User: Which surface of its target does this antibody Fv cover? The target is the SMI1-KNR4 cell-wall protein from Agreia pratensis.

Target sequence: MTYSDLAALLRGLPDAEFGSGASEDDISQAEGLIGPLVGEYRSFLEEFGWANIRHLEIFGLGDGTTTANDLVKTTLFERSYGRIPHLVPVENIGTGDLCCVRQVPGTLYDSPVILSPLDSGEADYIEDREGFAHWLIERVKNII

Starting Fv: VH: EVKLEESGGGLVQPGGSMKLSCAASGFDFDLLLIDWVRQSPEKGLEWVAEIIVGPNSVAIHYAESVKGRFTVSRDDSKSSVYLQMNSLRAEDTGIYYCSGLFFQYWGQGTLVTVSA VL: QVVLTQSPGIMSASPGEKVTITCSASSSIYLLYWFQQKPGTSPKLWIYSTSKLASGVPARFRGSGSGTSYSLTISRMEAEDAATYYCQQFSYNPYTFGGGTKLEIK

In silico complex, binder last:
């Protein structure tokens, strides 16, 4: 599954809400605060900004964000409590567990998704090596 | 350990200016996240401003009540954050705290009194 | 902006009593904090993310709530718990605080 497959899926959802996309300046400012934003997740930020799809809330940048779904604030919040030091959270799954992306591309796909269980050490992370686009397509299919 | 210490408060007349300091220590590296909060009997606790200093960028935000009158700045060589307060009003009177890492740490506060 | 209303404003409790103080939000929020403040001192983070106890907070404290209705509960009042408690929302800019609940020991 590719980023183009994800983008087509998201654009076809009648009840989804998206931002208007993050500008290069928005992304550069965020990178200066929290580190690199790369790969498929960066493409998502550029095209959509953020997403609300029923109960699924994908964190992001740009107009319409709140502290609760703003990527910079949520990343800094978690890091301030000593959690996810090299990850960027993209969804809270309702139990406090976080779906995150790694800031350095993986060997197979950009932006591999990592599940960080609540109050766990790094050794308990569960990595989805197929990446952000595959992960989000599957998440969306499971709720529509 | 993270430690924060405010200084620079005192008595000032309406329309006057004052600069508060927040000395910060115990942060591991370049990331510095400070919120200024003030407290008065009339208004209770009120958020004033926020500065976030990352490796390659700085973000600063102000409460609407102080925007245009207050300016946050920093001096990395002194590990300090400053709150420059201009055009002071009676309603700016209160104890000013600097608070770090999303309100996990608080300084002791410094009293600002704006009175004729 | 989100207005937080605390109730009661002042209350007293005897040692061993259960204490509940409430914080009501003018619109739905996600991240509610509680701070404890004693006279002559700065606020201390007491409960974060609605229900998580800050470091060093006794297990007799509990935070709960969702949406617009939140509470801080002390299962058995101790003399050292006498303080003013503030709620704060962190979900929306500007960050806002409740007016406080002064808890006194009988």
């Amino acid at each position: 599954m590719t980023y183009s497959d994800l983008a087509a899926l998201l654009r076809g959802l009648p009840d989804a809400e998206f931002g208007s996309g993050a500008s290069e300046d928005d992304i550069s400012q965020a990178e200066g605060l929290i580190g690199p934003l790369v790969g498929e997740y960066r493409s998502f930020l550029e095209e959509f900004g953020w997403a609300n799809i029923r109960h699924l809330e994908i964190f992001g940048l740009g107009d319409g964000t709140t502290t609760a779904n703003d990527l910079v604030k949520t990343t800094l919040f978690e890091r301030s409590y000593g959690r996810i030091p090299h990850l960027v959270p993209v969804e809270n799954i309702g139990t406090g567990d976080l779906c995150c992306v790694r800031q350095v591309p993986g060997t197979l796909y950009d932006s591999p998704v990592i599940l960080s269980p609540l109050d766990s050490g790094e050794a308990d992370y569960i990595e989805d090596r197929e990446g952000f686009a595959h992960w989000l397509i599957e998440r969306v299919k499971n709720i529509i | 350990e993270v430690k924060l210490e405010e200084s620079g408060g005192g008595l000032v007349q309406p329309g006057g200016s004052m600069k508060l300091s927040c000395a910060a220590s115990g942060f591991d590296f370049d990331l510095l996240l400070i919120d200024w909060v003030r407290q008065s009997p009339e208004k209770g606790l009120e958020w004033v401003a926020e500065i976030i200093v990352g490796p390659n960028s700085v973000a600063i935000h102000y409460a609407e009540s102080v925007k245009g009158r207050f300016t946050v700045s920093r001096d990395d060589s002194k590990s300090s954050v400053y709150l420059q307060m201009n055009s002071l009003r009676a309603e700016d009177t209160g104890i000013y705290y600097c608070s770090g890492l999303f309100f996990q740490y608080w300084g002791q506060g410094t009293l600002v009194t704006v009175s004729a | 902006q989100v207005v937080l209303t605390q109730s009661p404003g002042i209350m007293s409790a005897s040692p061993g009593e259960k204490v509940t103080i409430t914080c009501s939000a003018s619109s739905s929020i996600y991240l509610l904090y509680w701070f404890q403040q004693k006279p002559g001192t700065s606020p201390k983070l007491w409960i974060y993310s609605t229900s998580k106890l800050a470091s060093g907070v006794p297990a007799r404290f509990r935070g709960s709530g969702s949406g617009t209705s939140y509470s801080l509960t002390i299962s058995r009042m101790e003399a050292e718990d006498a303080a003013t408690y503030y709620c704060q929302q962190f979900s929306y800019n500007p960050y806002t605080f409740g007016g406080g609940t002064k808890l006194e020991i009988k």

Reply: Mostly a helical face. Target Lys73, Leu76, Phe77, Ser80 and Tyr81 form the middle, with Gln29, Gly32 and Leu33 under heavy-chain CDR-H2 and the Thr66 to Ala68 loop under the light chain. Numbering runs sequentially along each chain. All structures and binding effects here are computed, and none has been tested experimentally.

User: What happens with heavy-chain Leu31→Val/Leu33→Ile/Ser57→Leu and light-chain Phe90→Leu?

Reply: This variant is expected to be a much weaker binder than the parent sequence. In the parent, heavy-chain Leu31 rests on target Leu76, which heavy-chain Leu33 only grazes. Heavy-chain Ser57 fits against target Gly32 and Leu33, and light-chain Phe90 against target Thr67 and Phe77. Crowding at 57 or lost aromatic packing at 90 could matter, but the variant has no reliable pose to show which.

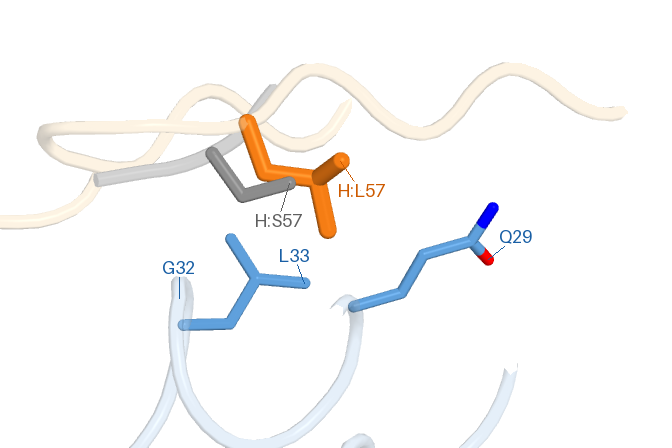
Heavy-chain Ser57→Leu near target Gln29, Gly32 and Leu33, with the old side chain gray, the new one orange and target residues blue. Here and below, any dashes link polar atoms that lie close in one sampled model; some don't hold up in repeat predictions, and the text doesn't count them.

User: And heavy-chain Leu33→Arg/Glu50→Pro/Ser57→Pro with light-chain Tyr95→Glu?

Reply: A much weaker binder is expected, and its placement is uncertain. The mutations remove two partners of target Lys73: the salt-bridging heavy-chain Glu50 and the hydrogen-bonding light-chain Tyr95. Proline also lacks an amide hydrogen and may distort CDR-H2, where Ser57 bonds to the backbone of target Gly32. No single cause is isolated.

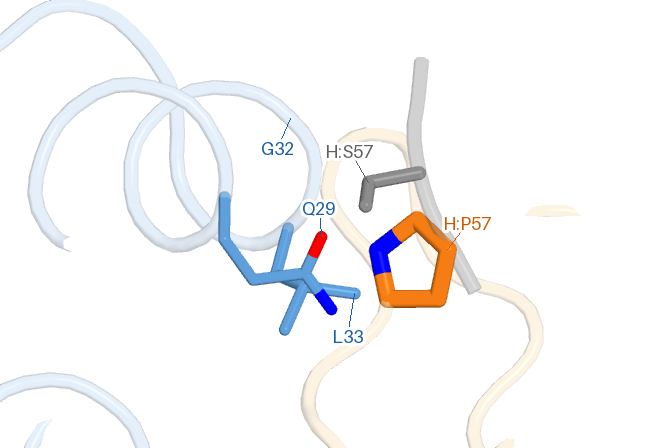
Heavy-chain Ser57→Pro, overlaid on the parent's pose, near target Gln29, Gly32 and Leu33.

User: What about light-chain Tyr30→Lys alone?

Reply: Predicted binding is about the same, so the parent sequence stays. Lysine keeps the tyrosine's contact with target Ala68 and adds a salt bridge to target Glu57. The cost of pulling both charges from water may offset that attraction.

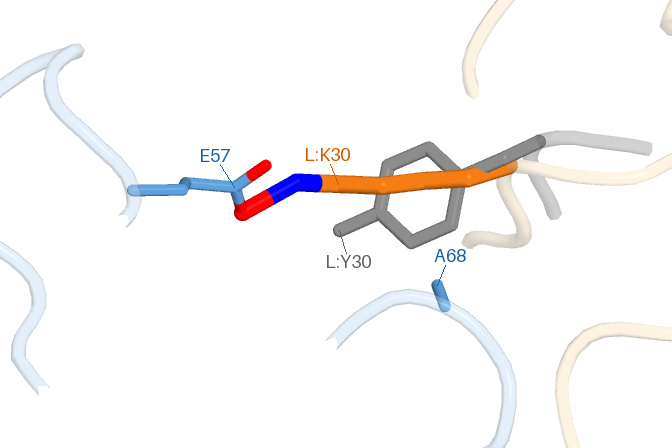
Light-chain Tyr30→Lys with target Glu57 and Ala68.

User: Does light-chain Tyr92→Phe make a difference?

Reply: The variant is expected to bind much like the parent and is not kept. Either ring lies against target Thr66, suggesting that the hydroxyl contributes little.

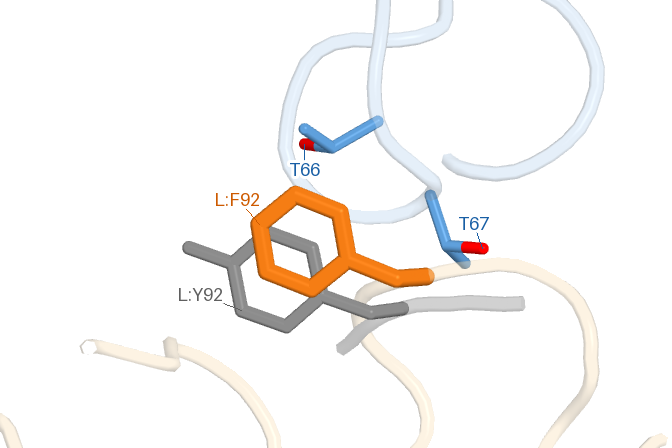
Light-chain Tyr92→Phe beside target Thr66 and Thr67.

User: How do heavy-chain Leu31→Phe/Gly54→Val and light-chain Lys52→His/Tyr92→Arg fare?

Reply: Together they are expected to make a far weaker binder, with no dependable pose. Replacing light-chain Lys52 could ease repulsion from target Arg83, but the variant also gives up the ring on target Thr66 and puts a larger side chain by target Leu76. Heavy-chain Gly54 hardly reaches target Gly32 and Leu33, yet its flexibility may help shape the loop. These effects cannot be separated.

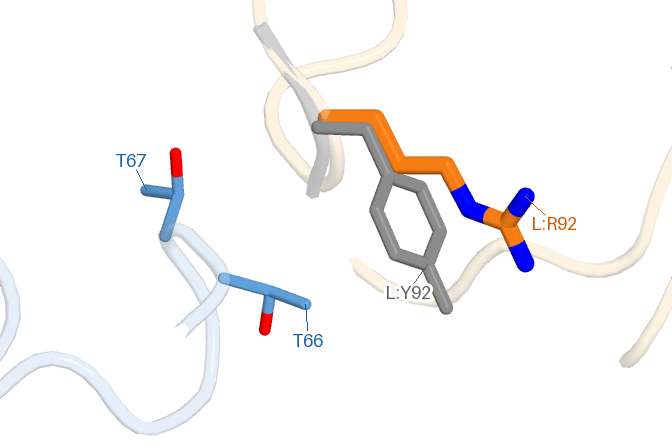
Light-chain Tyr92→Arg, superimposed on the parent's pose, beside target Thr66 and Thr67.

User: What does light-chain Phe90→Thr do?

Reply: This one mutation is expected to give a much weaker binder. Phenylalanine lies against target Thr67 and Phe77, whereas the threonine variant cannot be placed with confidence. A short, polar side chain probably fills that space poorly or fails to support CDR-L3.

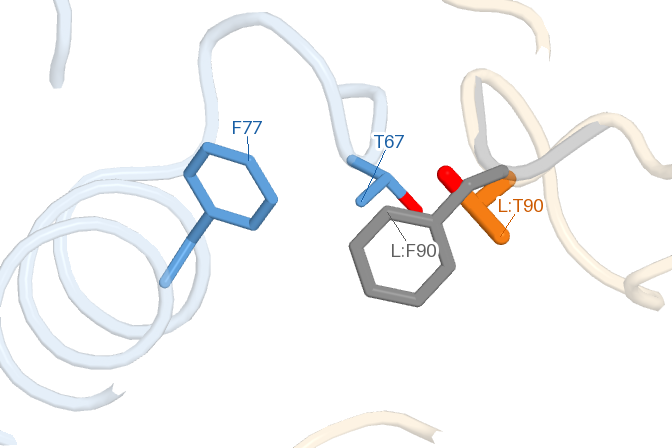
Light-chain Phe90→Thr, laid over the parent's pose, with target Thr67 and Phe77.

User: And heavy-chain Ser57→Ala/Leu101→Asn?

Reply: This pair is expected to be a stronger binder and becomes the parent sequence. Ala57 preserves the backbone hydrogen bond to target Gly32 and the packing on target Gly32 and Leu33, so serine's hydroxyl seems dispensable. Asn101 settles against target Ser80, which leucine only brushed, and a polar neighbor may suit that serine. Heavy-chain Leu31 loses its contact with target Leu76. The gain cannot be assigned to either mutation alone.

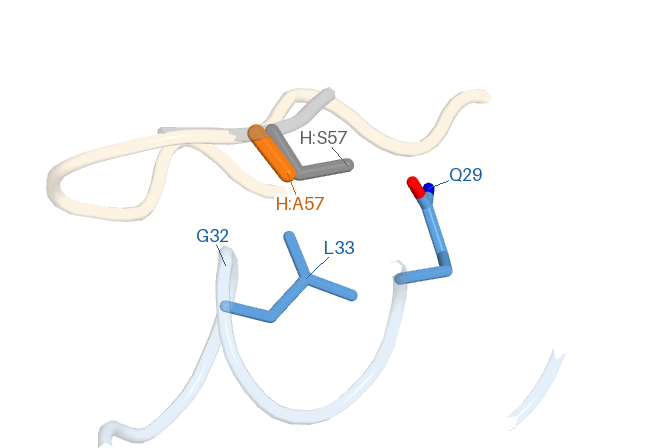
Heavy-chain Ser57→Ala with target Gln29, Gly32 and Leu33.

User: On that parent, what does heavy-chain Asn56→Thr change?

Reply: Essentially nothing in expected binding, so it is set aside. Threonine loses asparagine's packing on target Gly32 but retains the hydrogen bond between the two backbones, which may be what counts here.

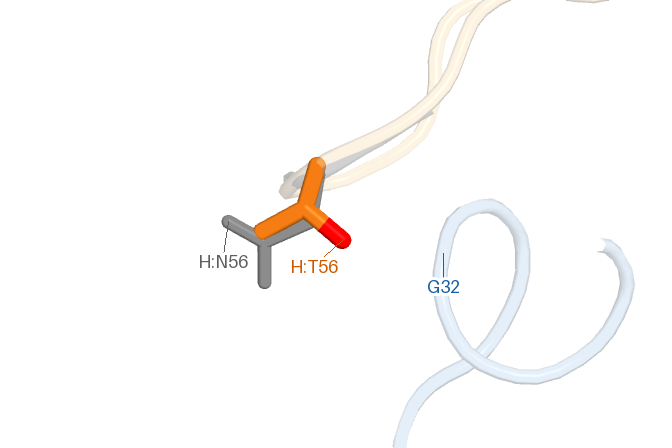
Heavy-chain Asn56→Thr next to target Gly32.

User: How about light-chain Tyr30→Lys on this parent?

Reply: Here it is expected to yield a stronger binder, and it is carried forward. Lysine again touches target Ala68 and forms the salt bridge with target Glu57, and now it also packs against that glutamate. The closer fit might explain the difference from the earlier result, though the contacts do not show how the heavy-chain mutations would bring it about.

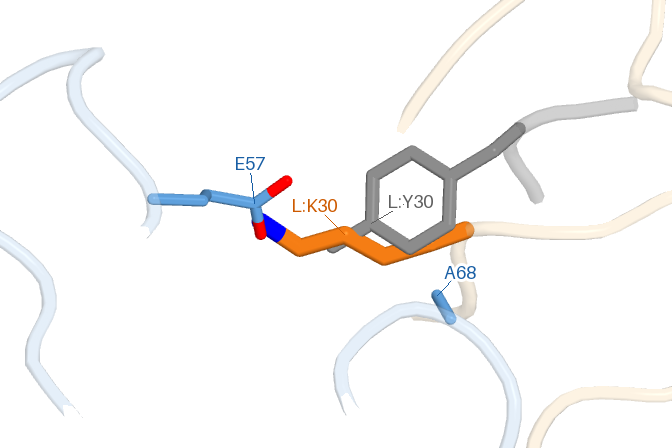
Light-chain Tyr30→Lys beside target Glu57 and Ala68.

User: What follows from heavy-chain Asn56→Thr with light-chain Leu31→Ile/Phe90→Met/Asn93→Glu?

Reply: A stronger binder is expected, and all four enter the parent sequence. Light-chain Asn93 had no stable target contact, while Glu93 forms a second salt bridge to target Lys73. That is a plausible source of the gain, although no variant isolates it.

Light-chain Ile31 covers target Thr67 and Ala68 as leucine did. Met90 keeps a backbone hydrogen bond to Thr67 but loses the ring's packing there. Being longer and less polar than threonine, it may fill the space better. Thr56 still bonds to target Gly32. Elsewhere, heavy-chain Ile52 and Pro55 gain contact with target Leu33, and light-chain Lys30 stops packing on target Glu57 while keeping its salt bridge.

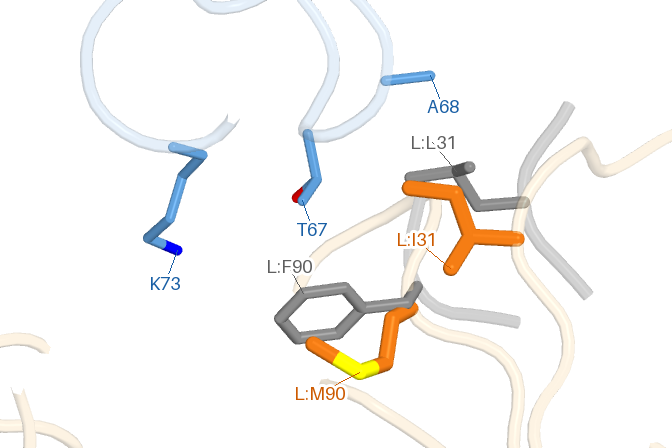
Light-chain Leu31→Ile/Phe90→Met with target Thr67, Ala68 and Lys73.

User: What about heavy-chain Ile52→Trp/Ala57→Phe and light-chain Tyr48→Met/Tyr95→Met?

Reply: The variant is expected to be a far weaker binder, and no trustworthy pose emerges. Heavy-chain Ile52 nestles among target Leu33, Lys73 and Leu76, and Ala57 sits close to target Gly32, so large rings may not fit. The methionines also remove light-chain Tyr48's ring from target Phe77 and Tyr81, and Tyr95's hydrogen bond to target Lys73. Any of these could contribute.

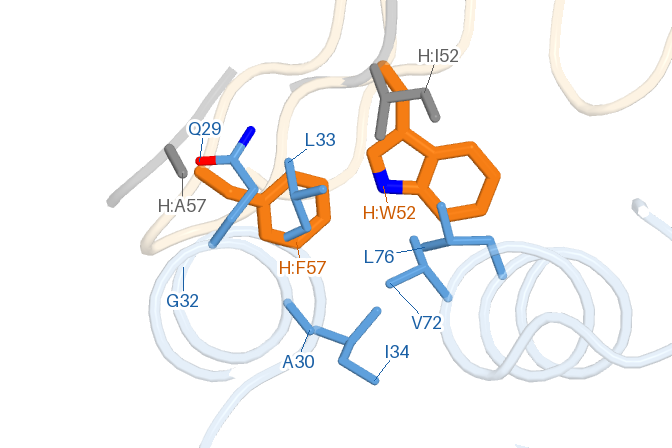
Heavy-chain Ile52→Trp/Ala57→Phe, overlaid on the parent's pose, with target residues including Gly32, Leu33, Val72 and Leu76.

User: And heavy-chain Leu32→Ser/Phe102→Arg?

Reply: Expect a much weaker binder. Leu32 lay across target Leu76, Arg79 and Ser80, but serine makes no lasting contact. Phe102 packed on target Lys73, Leu76 and Phe77, while arginine touches Phe77 and Ser80 instead. Light-chain Lys30 and Ile31 lose their packing on the target loop. Heavy-chain Leu33 picks up target Leu76, and light-chain Ile31 and Tyr33 pick up target Phe77, evidently without compensating. Stripping hydrophobic cover from this helix is a likely cause, though the two mutations' shares are unknown.

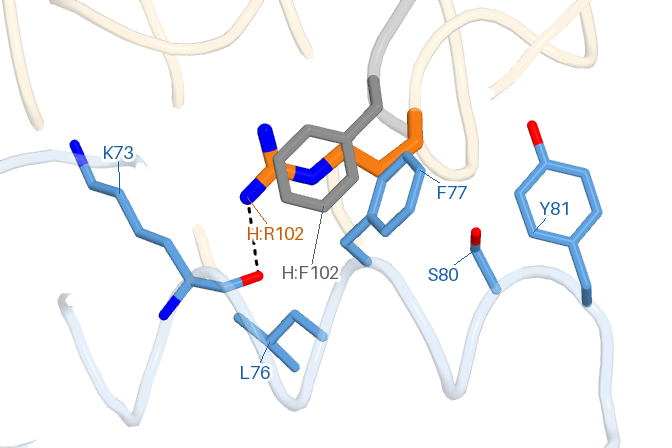
Heavy-chain Phe102→Arg among target Lys73, Leu76, Phe77, Ser80 and Tyr81.

User: How does heavy-chain Thr56→Arg/Phe102→Leu with light-chain Lys30→Arg/Tyr95→Phe compare?

Reply: Relative to the parent, it is expected to be a much weaker binder, with an unresolved pose. Leucine may cover target Leu76 and Phe77 less fully than a ring, and Phe95 has no hydroxyl to offer target Lys73. The arginines add bulk near target Gly32 and Glu57. Even chemically similar replacements can be costly in combination, though none is singled out here.

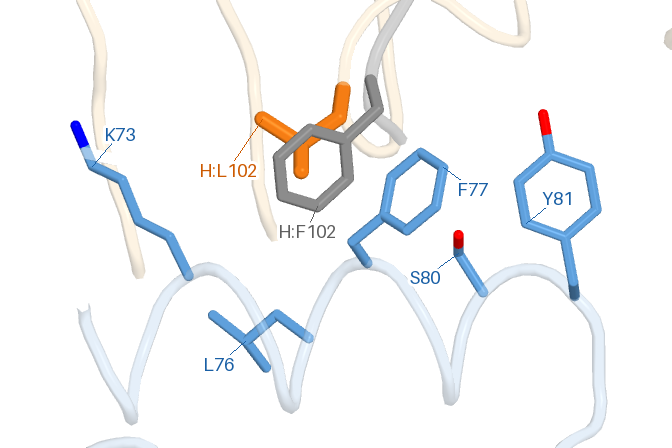
Heavy-chain Phe102→Leu, superimposed on the parent's pose, among target Lys73, Leu76, Phe77, Ser80 and Tyr81.

User: What of heavy-chain Glu50→Leu/Phe102→Ser with light-chain Lys30→Asn/Tyr33→Arg?

Reply: These too are expected to produce a far weaker binder that cannot be reliably positioned. They remove the charges that heavy-chain Glu50 and light-chain Lys30 present to target Lys73 and Glu57, along with the central ring at heavy-chain 102. Arginine also brings a charge where light-chain Tyr33 skimmed target Phe77 and Tyr81. The losses probably compound.

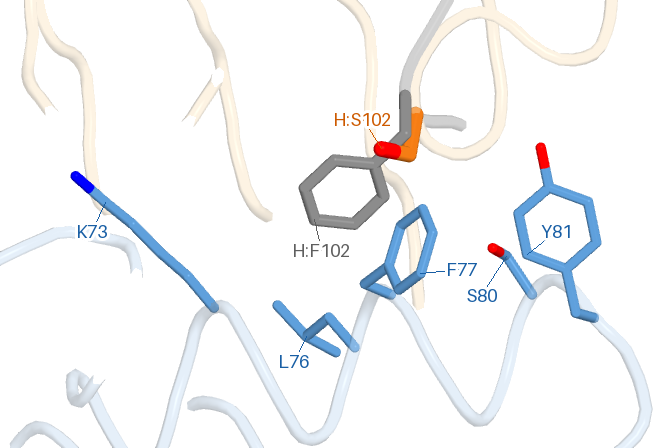
Heavy-chain Phe102→Ser, laid over the parent's pose, among target Lys73, Leu76, Phe77, Ser80 and Tyr81.

User: Which design comes out best?

Reply: The one carrying heavy-chain Asn56→Thr/Ser57→Ala/Leu101→Asn and light-chain Tyr30→Lys/Leu31→Ile/Phe90→Met/Asn93→Glu. It is expected to be a much stronger binder than the starting Fv, and its interface is modeled with confidence.

Its sequence: VH: EVKLEESGGGLVQPGGSMKLSCAASGFDFDLLLIDWVRQSPEKGLEWVAEIIVGPTAVAIHYAESVKGRFTVSRDDSKSSVYLQMNSLRAEDTGIYYCSGNFFQYWGQGTLVTVSA VL: QVVLTQSPGIMSASPGEKVTITCSASSSIKILYWFQQKPGTSPKLWIYSTSKLASGVPARFRGSGSGTSYSLTISRMEAEDAATYYCQQMSYEPYTFGGGTKLEIK

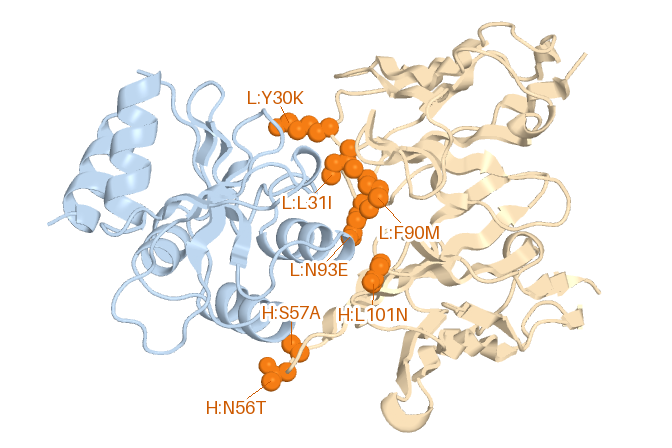
The whole final complex, with the target pale blue, the binder pale orange and side chains that differ from the start as orange spheres.

User: So what does this target want from a binder?

Reply: The predictions favor hydrophobic cover over target Leu76, Phe77 and Tyr81, supplied by heavy-chain Leu32, Ile52 and Phe102 and light-chain Tyr48. Around it they favor matched charges and polar groups. Heavy-chain Glu50 and light-chain Glu93 and Tyr95 engage target Lys73, light-chain Lys30 pairs with target Glu57, and heavy-chain Asn101 and Gln104 meet target Ser80.

At the edges, backbone hydrogen bonds tie CDR-H2 to target Gln29 and Gly32, and CDR-L3 to target Thr67. The favored side chains are small at heavy-chain 57, sizable and nonpolar at light-chain 90, and aromatic at light-chain 92.

The clearest thing to avoid is threonine at light-chain 90. Bulk or proline in CDR-H2, replacing heavy-chain Phe102 and removing partners of target Lys73 also look unfavorable, though those predictions come only from combined mutations.